Engineer: The target is a DAGKc domain-containing protein from Ligilactobacillus: MSPHYHFIINPVAGSEHAKIVWPKLRQILQTRNISYSFDESRYPGHTEKLCRQYALNHPQAVIVLLGGDGTLHEAVNGLHKETKVSATLAYIPCGSGNDFARGLSIPADPVKALDRILAAKAPRLVDIGHYTEKFRNESAFFTNNIGIGFDAQIVYLTNHSPLKKWLNKYHLGFLSYAALFFKALKKQPTFKLEVTSPKGHQVFEQAFLCTTTNHPYFGGGVNLMPTAKINDGKLDLVVIEKKRTWPFLRLFLLMILPGHFHIFSRRVHHLQAPKLKLAVSSAEHGQADGEEMGTKPFEISFSINQQAFLY

The starting design is a 68-residue minibinder: MTPEEAAERVLRWIFEKYPDGVIRFRYIEEAARELGLTAEEYFLAMVWIIKNRPPEIKVDPLDLDFDD

Predicted structure:
């Protein structure tokens, strides 16, 4: 039985890299006589609508997303918000971060990613997070992570830096990221964090980074928690405390080196749970799957849902 | 100083002091302190070395002294 694949393409993903990739993939689909259709997203939020509308009209749909983590975020929310709509998703990464693809070991090469999708025999269930945030009166689903503090500060600075777009065009974004890292390090205060889970209640007086993650990676390939699994029915909360700058820099450098020795620091706290509640009374930056949540206090609750993926 | 310039100074210092040719995480920290690098210069030098000079940086768990 030959399945049909519906592609939703974000043509601006990866500084328009998806515009170059999609015609190549379409030619492969045509050459291999694969049954397919497609839509292109035209504005932020459009993938959410396109994904939902297609799934409503095609009860056993296989929807292939070509884009970045934001494209995937929109698709999952399209299927799960309001009344859940059943569909199988597949993902060809074509963005700047692509952390979800790393979490599932999806090839970075779009052609190899397509080959894996076409060769896959059956979809598998993957965990997705759900959050409800009180001060924003907001509920949504996430595939990567929700961050409060330092990582969210970097997201904010990245989105508001005019140099970032220019440097990404010429593949010089690493220099911009390093500069923004130090600006964030200087700007971000420590904050009080209260954590409630089935295991009890904990308080961190000097939290600096607080990330609820679905898989090991954040920040475009940084392995935050190597033991996080995307299919164990649990979210991983990582809290990093900070007192002094040099030990934090050492910690972060150990995080990006092979071996990931940062997990042995007494300043790195790890909690696994199927549900969590976090409270932060100070106004801090938040981020959800790399998108800004703004600067407000937090009362945020987390739970797990599932999504079928072909990979 | 550029990340590349800082990194090359650090590597030169290490190879001059530690002739076994092994780049250890603690040697990079020591070099940064002895050369008077700022925290920013140290960080950028380390990241540049990780990205551009593929001899493996050795990490000894016993050298991991988190100053907290």

Where does it sit?

Analyst: It covers a mostly helical, hydrophobic patch of the target, including Phe174, Phe182, Trp246, Leu253 and Leu257, bordered by Arg244, Arg250 and Arg267. Residues numbered up to 68 here are the binder's, and higher numbers are the target's. All structures and binding changes are computed predictions, unconfirmed by measurement.

Engineer: What does the first step, Pro55 to Lys, do?

Analyst: It comes out ahead in the prediction and becomes the working design. Neither residue at this loop position holds a target contact, but neighboring Pro54 now meets target Pro258. Removing a rigid proline may let the loop settle differently.

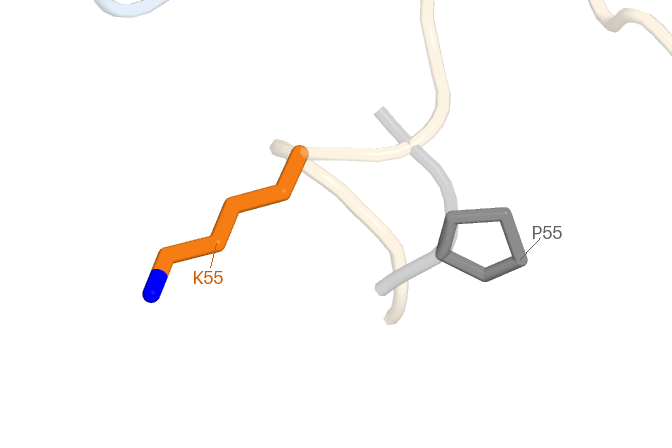
Pro55 to Lys, with the old side chain gray and the new orange; target residues, otherwise blue, are too distant to appear. In every panel, a dashed line is a polar contact in that particular model; the description keeps to bonds found in a majority of the models.

Engineer: And Leu64 to Arg with Phe66 to Trp?

Analyst: That is a far poorer predicted binder, so both are dropped. Leu64, in helix 4, lies against target Leu254 and Phe264, whereas Arg64 finds no lasting partner. Trp66 keeps Arg250 and adds Leu254. Placing a positive charge by hydrophobic residues and arginines is a plausible cost, though the substitutions aren't separated.

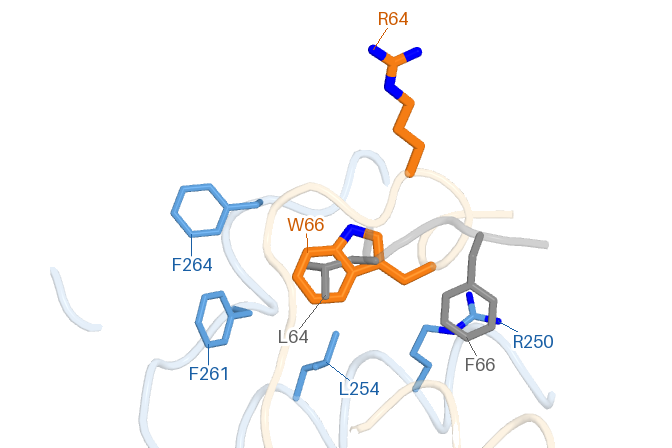
Leu64 to Arg and Phe66 to Trp, with target Arg250, Leu254, Phe261 and Phe264.

Engineer: What about Glu29 to Lys with Phe66 to Ala?

Analyst: The pair is computed to be strongly unfavorable and is discarded. No reliable bound arrangement emerges. Glu29, in helix 2, forms a salt bridge with target Arg250, which Phe66 also leans on. Lysine could repel that arginine while alanine removes packing.

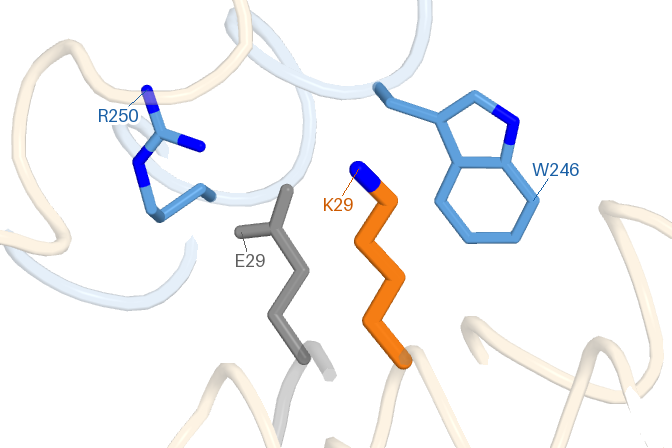
Glu29 to Lys, with target Trp246 and Arg250.

Engineer: How does Arg33 to Glu fare?

Analyst: It falls far behind in the prediction, so Arg33 stays. This helix 2 arginine sits near target Arg250, where an acid might seem preferable. But it also rests on Trp246, and glutamate makes no stable contact. That packing may outweigh the repulsion.

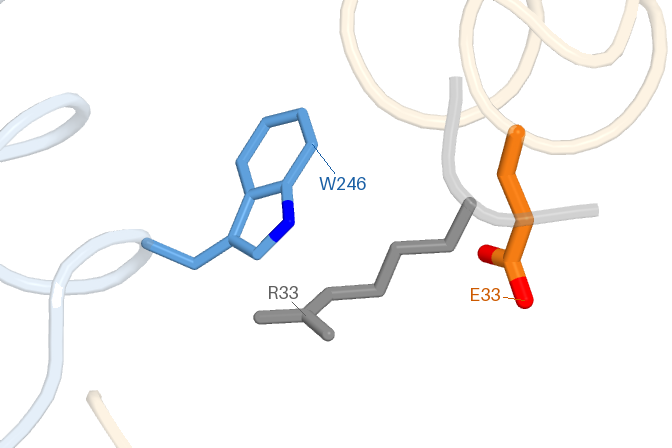
Arg33 to Glu, with target Trp246.

Engineer: And Met46 to Gly with Leu62 to Lys?

Analyst: This is a better predicted binder, and both join the working design. Met46, in helix 3, presses on target Leu253; glycine only grazes it, and Ile50 now reaches it. Lys62 brushes Arg250, where leucine had no firm contact. Less bulk may let the helix seat closer, but neither substitution can be credited alone.

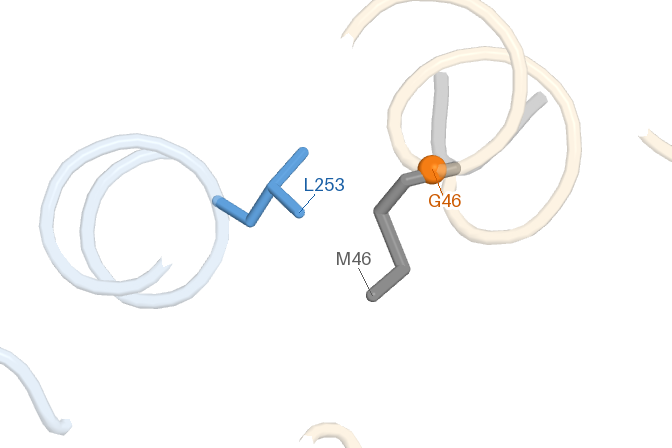
Met46 to Gly, with target Leu253.

Engineer: What follows from Glu40 to Asp with Tyr42 to His?

Analyst: It comes out far behind in the prediction and is not kept. In helix 3 of the working design, Glu40 touches target Phe182 and Tyr42 spans Trp246, Leu249 and Leu253. The variant cannot be placed with confidence. Smaller, more polar histidine may cover that surface poorly, and the shorter acid may contribute.

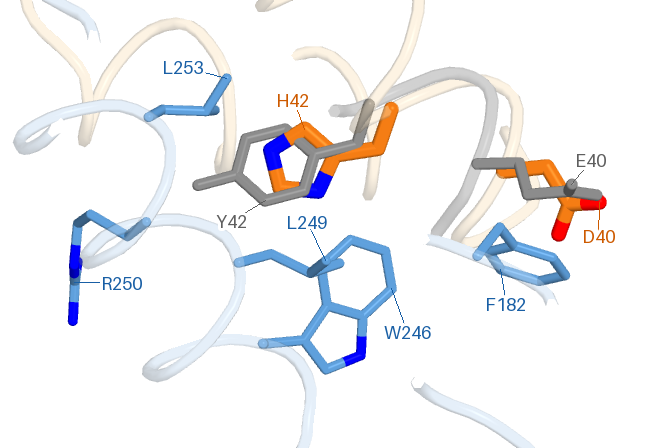
Tyr42 to His and Glu40 to Asp, with target Phe182, Trp246, Leu249, Arg250 and Leu253.

Engineer: What about Phe43 to Leu?

Analyst: Predicted binding is about level, and Phe43 stays. From the middle of helix 3, leucine loses target Phe174 but still reaches Phe181, Phe182, Leu249, Phe252 and Leu253. Hydrophobic bulk seems to matter more here than the ring.

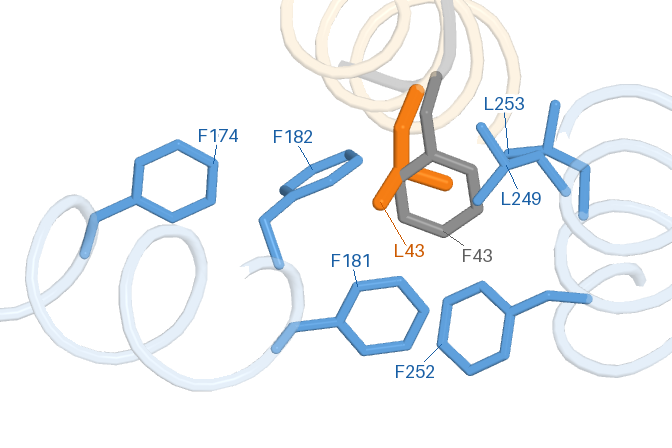
Phe43 to Leu, with target Phe174, Phe181, Phe182, Leu249, Phe252 and Leu253.

Engineer: And Arg26 to Lys?

Analyst: It is computed to be favorable and is carried forward. Arg26, in helix 2, skims target Arg250, while lysine has no persistent contact. Repulsion may ease, but the interface only loses contacts, so they don't readily explain the gain.

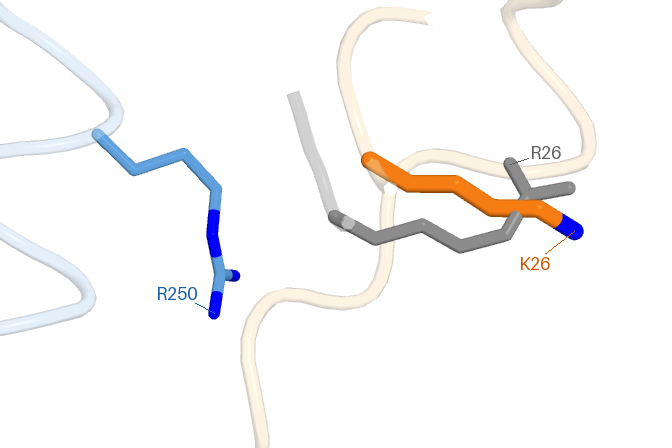
Arg26 to Lys, with target Arg250.

Engineer: How does Ile50 to Val compare?

Analyst: The prediction is essentially unchanged, so Ile50 remains. At this helix 3 position, valine keeps target Ile256 and Leu257 but gives up Leu253. Val47 picks up that leucine, perhaps compensating.

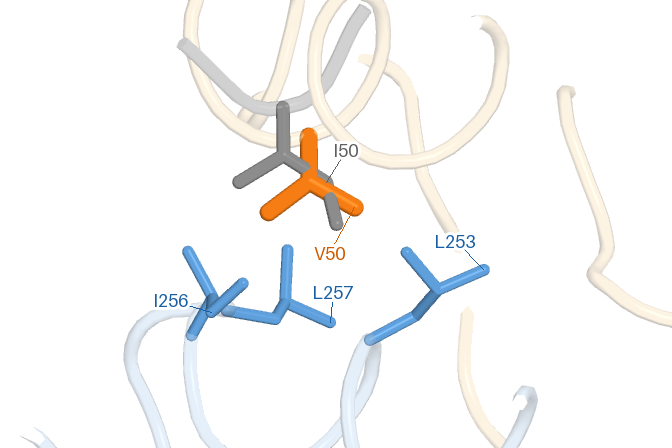
Ile50 to Val, with target Leu253, Ile256 and Leu257.

Engineer: And Asp67 to Asn?

Analyst: It is computed to be neutral and is not adopted. Asp67, in the tail, only brushes target Arg244, Arg250, Arg266 and Arg267, and asparagine just grazes Arg244. So loosely held a charge apparently adds little.

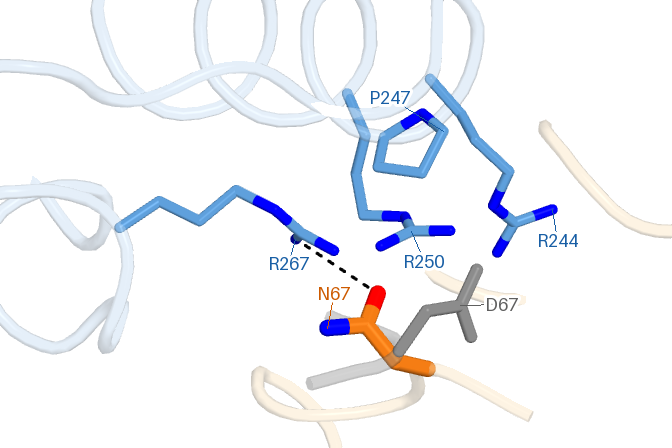
Asp67 to Asn, with target Arg244, Pro247, Arg250 and Arg267.

Engineer: What does Glu40 to Arg do?

Analyst: It comes out about even in the prediction, leaving the working design as it is. Both side chains lie on target Phe182, probably through their carbon segments, which would explain why reversing the charge matters little.

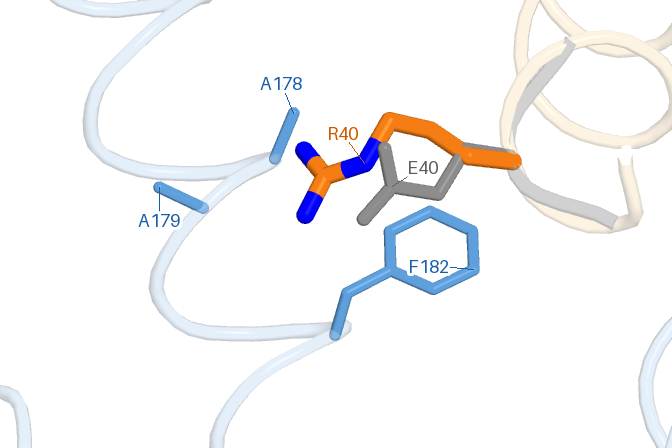
Glu40 to Arg, with target Ala178, Ala179 and Phe182.

Engineer: What about Ile50 to Trp?

Analyst: That is a poorer predicted binder and is set aside. Tryptophan keeps target Leu257 and gains Pro258 but leaves Leu253 and Ile256, while binder Val47 and Ile57 also lose packing. The ring seems too large for isoleucine's place.

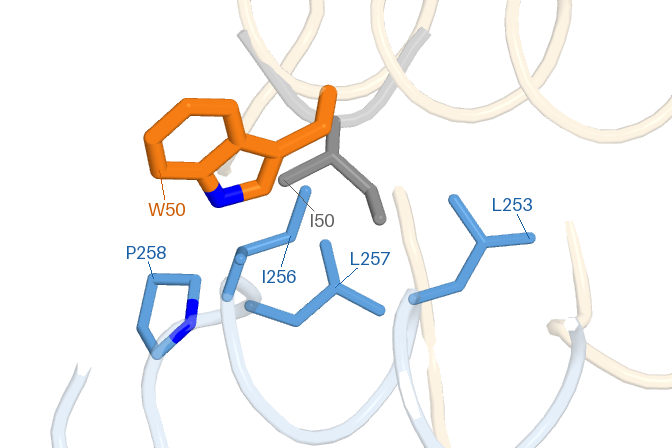
Ile50 to Trp, with target Leu253, Ile256, Leu257 and Pro258.

Engineer: And Leu37 to Met with Phe66 to Glu?

Analyst: Predicted binding hardly moves, and neither is kept. Either residue at loop position 37 lightly touches target Trp246. Glu66 gives up the packing on Arg250, while Asp68 gains a salt bridge to Arg244. The ring at 66 looks dispensable, which hints that Glu29 to Lys was the costlier half of its earlier pair.

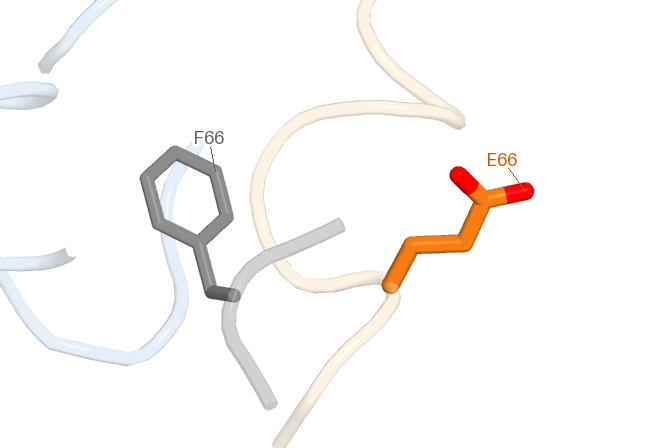
Phe66 to Glu, with no target residue near enough to draw.

Engineer: How about Glu40 to Asp with Ile50 to Leu?

Analyst: The step is computed to be unfavorable, so both are dropped. Asp40 still meets target Phe182, and Leu50 retains isoleucine's partners. Target Leu257 loses Ile57 but gains Phe25. The contacts don't explain the decline or show which substitution causes it.

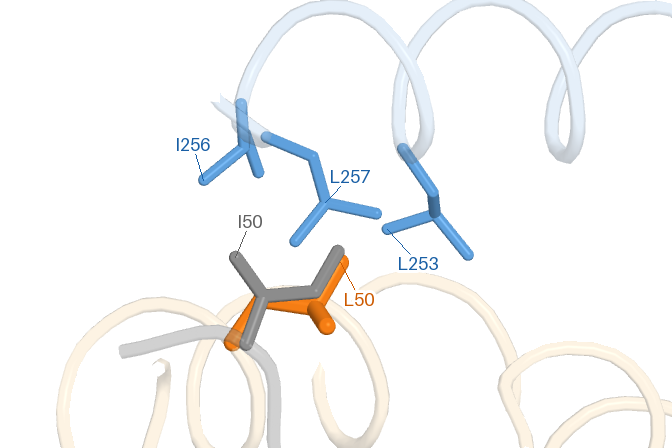
Ile50 to Leu, with target Leu253, Ile256 and Leu257.

Engineer: And Glu40 to Tyr, Pro61 to Leu, Leu64 to Val and Phe66 to Met together?

Analyst: They come out ahead in the prediction and enter the working design. Tyr40 adds target Ala178 to Phe182. Leu61, in helix 4, lies against Phe261 and Phe264, where proline had no lasting contact. Val64 keeps Leu254 and trades Phe261 for Ser265, and Met66 stays on Arg250, adding a backbone hydrogen bond. Wider hydrophobic coverage may be the reason, though no substitution is isolated.

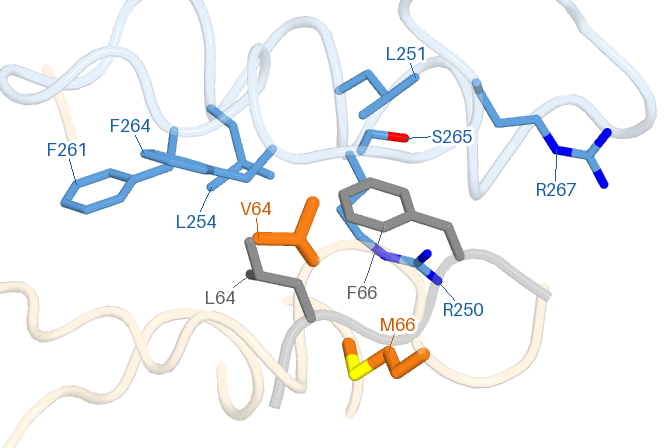
Leu64 to Val and Phe66 to Met, with target residues including Arg250, Leu254, Phe261 and Ser265.

Engineer: Which design is best overall?

Analyst: This one, a far better predicted binder than the start, with a confidently modelled interface: MTPEEAAERVLRWIFEKYPDGVIRFKYIEEAARELGLTAYEYFLAGVWIIKNRPKEIKVDLKDVDMDD

It carries Arg26 to Lys, Glu40 to Tyr, Met46 to Gly, Pro55 to Lys, Pro61 to Leu, Leu62 to Lys, Leu64 to Val and Phe66 to Met.

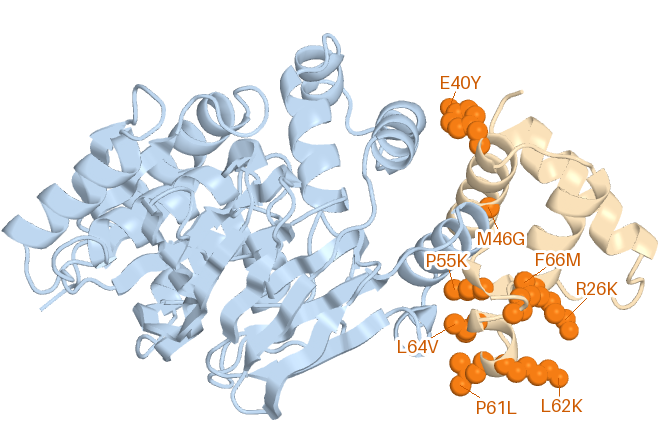
The final complex, with the target pale blue, the binder pale orange and side chains changed from the start as orange spheres.

Engineer: So what does this target want from a binder?

Analyst: The predictions favor a broad hydrophobic face with acids placed against the bordering arginines. Helix 3 supplies the center: aromatic Tyr42 over target Trp246 and Leu253, Phe or Leu at 43 among the phenylalanines, and a compact, branched Ile or Val at 50. Phe25, Val59, Leu61 and Val64 extend the nonpolar cover across target Leu254, Phe261 and Phe264. At the rim, Glu29 pairs with Arg250, Asp65 with Arg266 and Asp68 with Arg267, while Arg33 rests on Trp246. Lysine is favored at 26 and 55 without steady contact, and Tyr40 and Gly46 are supported only in combinations.

The predictions argue against Glu at 33 and Trp at 50. Less certainly, since each comes paired with another substitution, they also disfavor Lys at 29, Asp at 40, His at 42 and Arg at 64.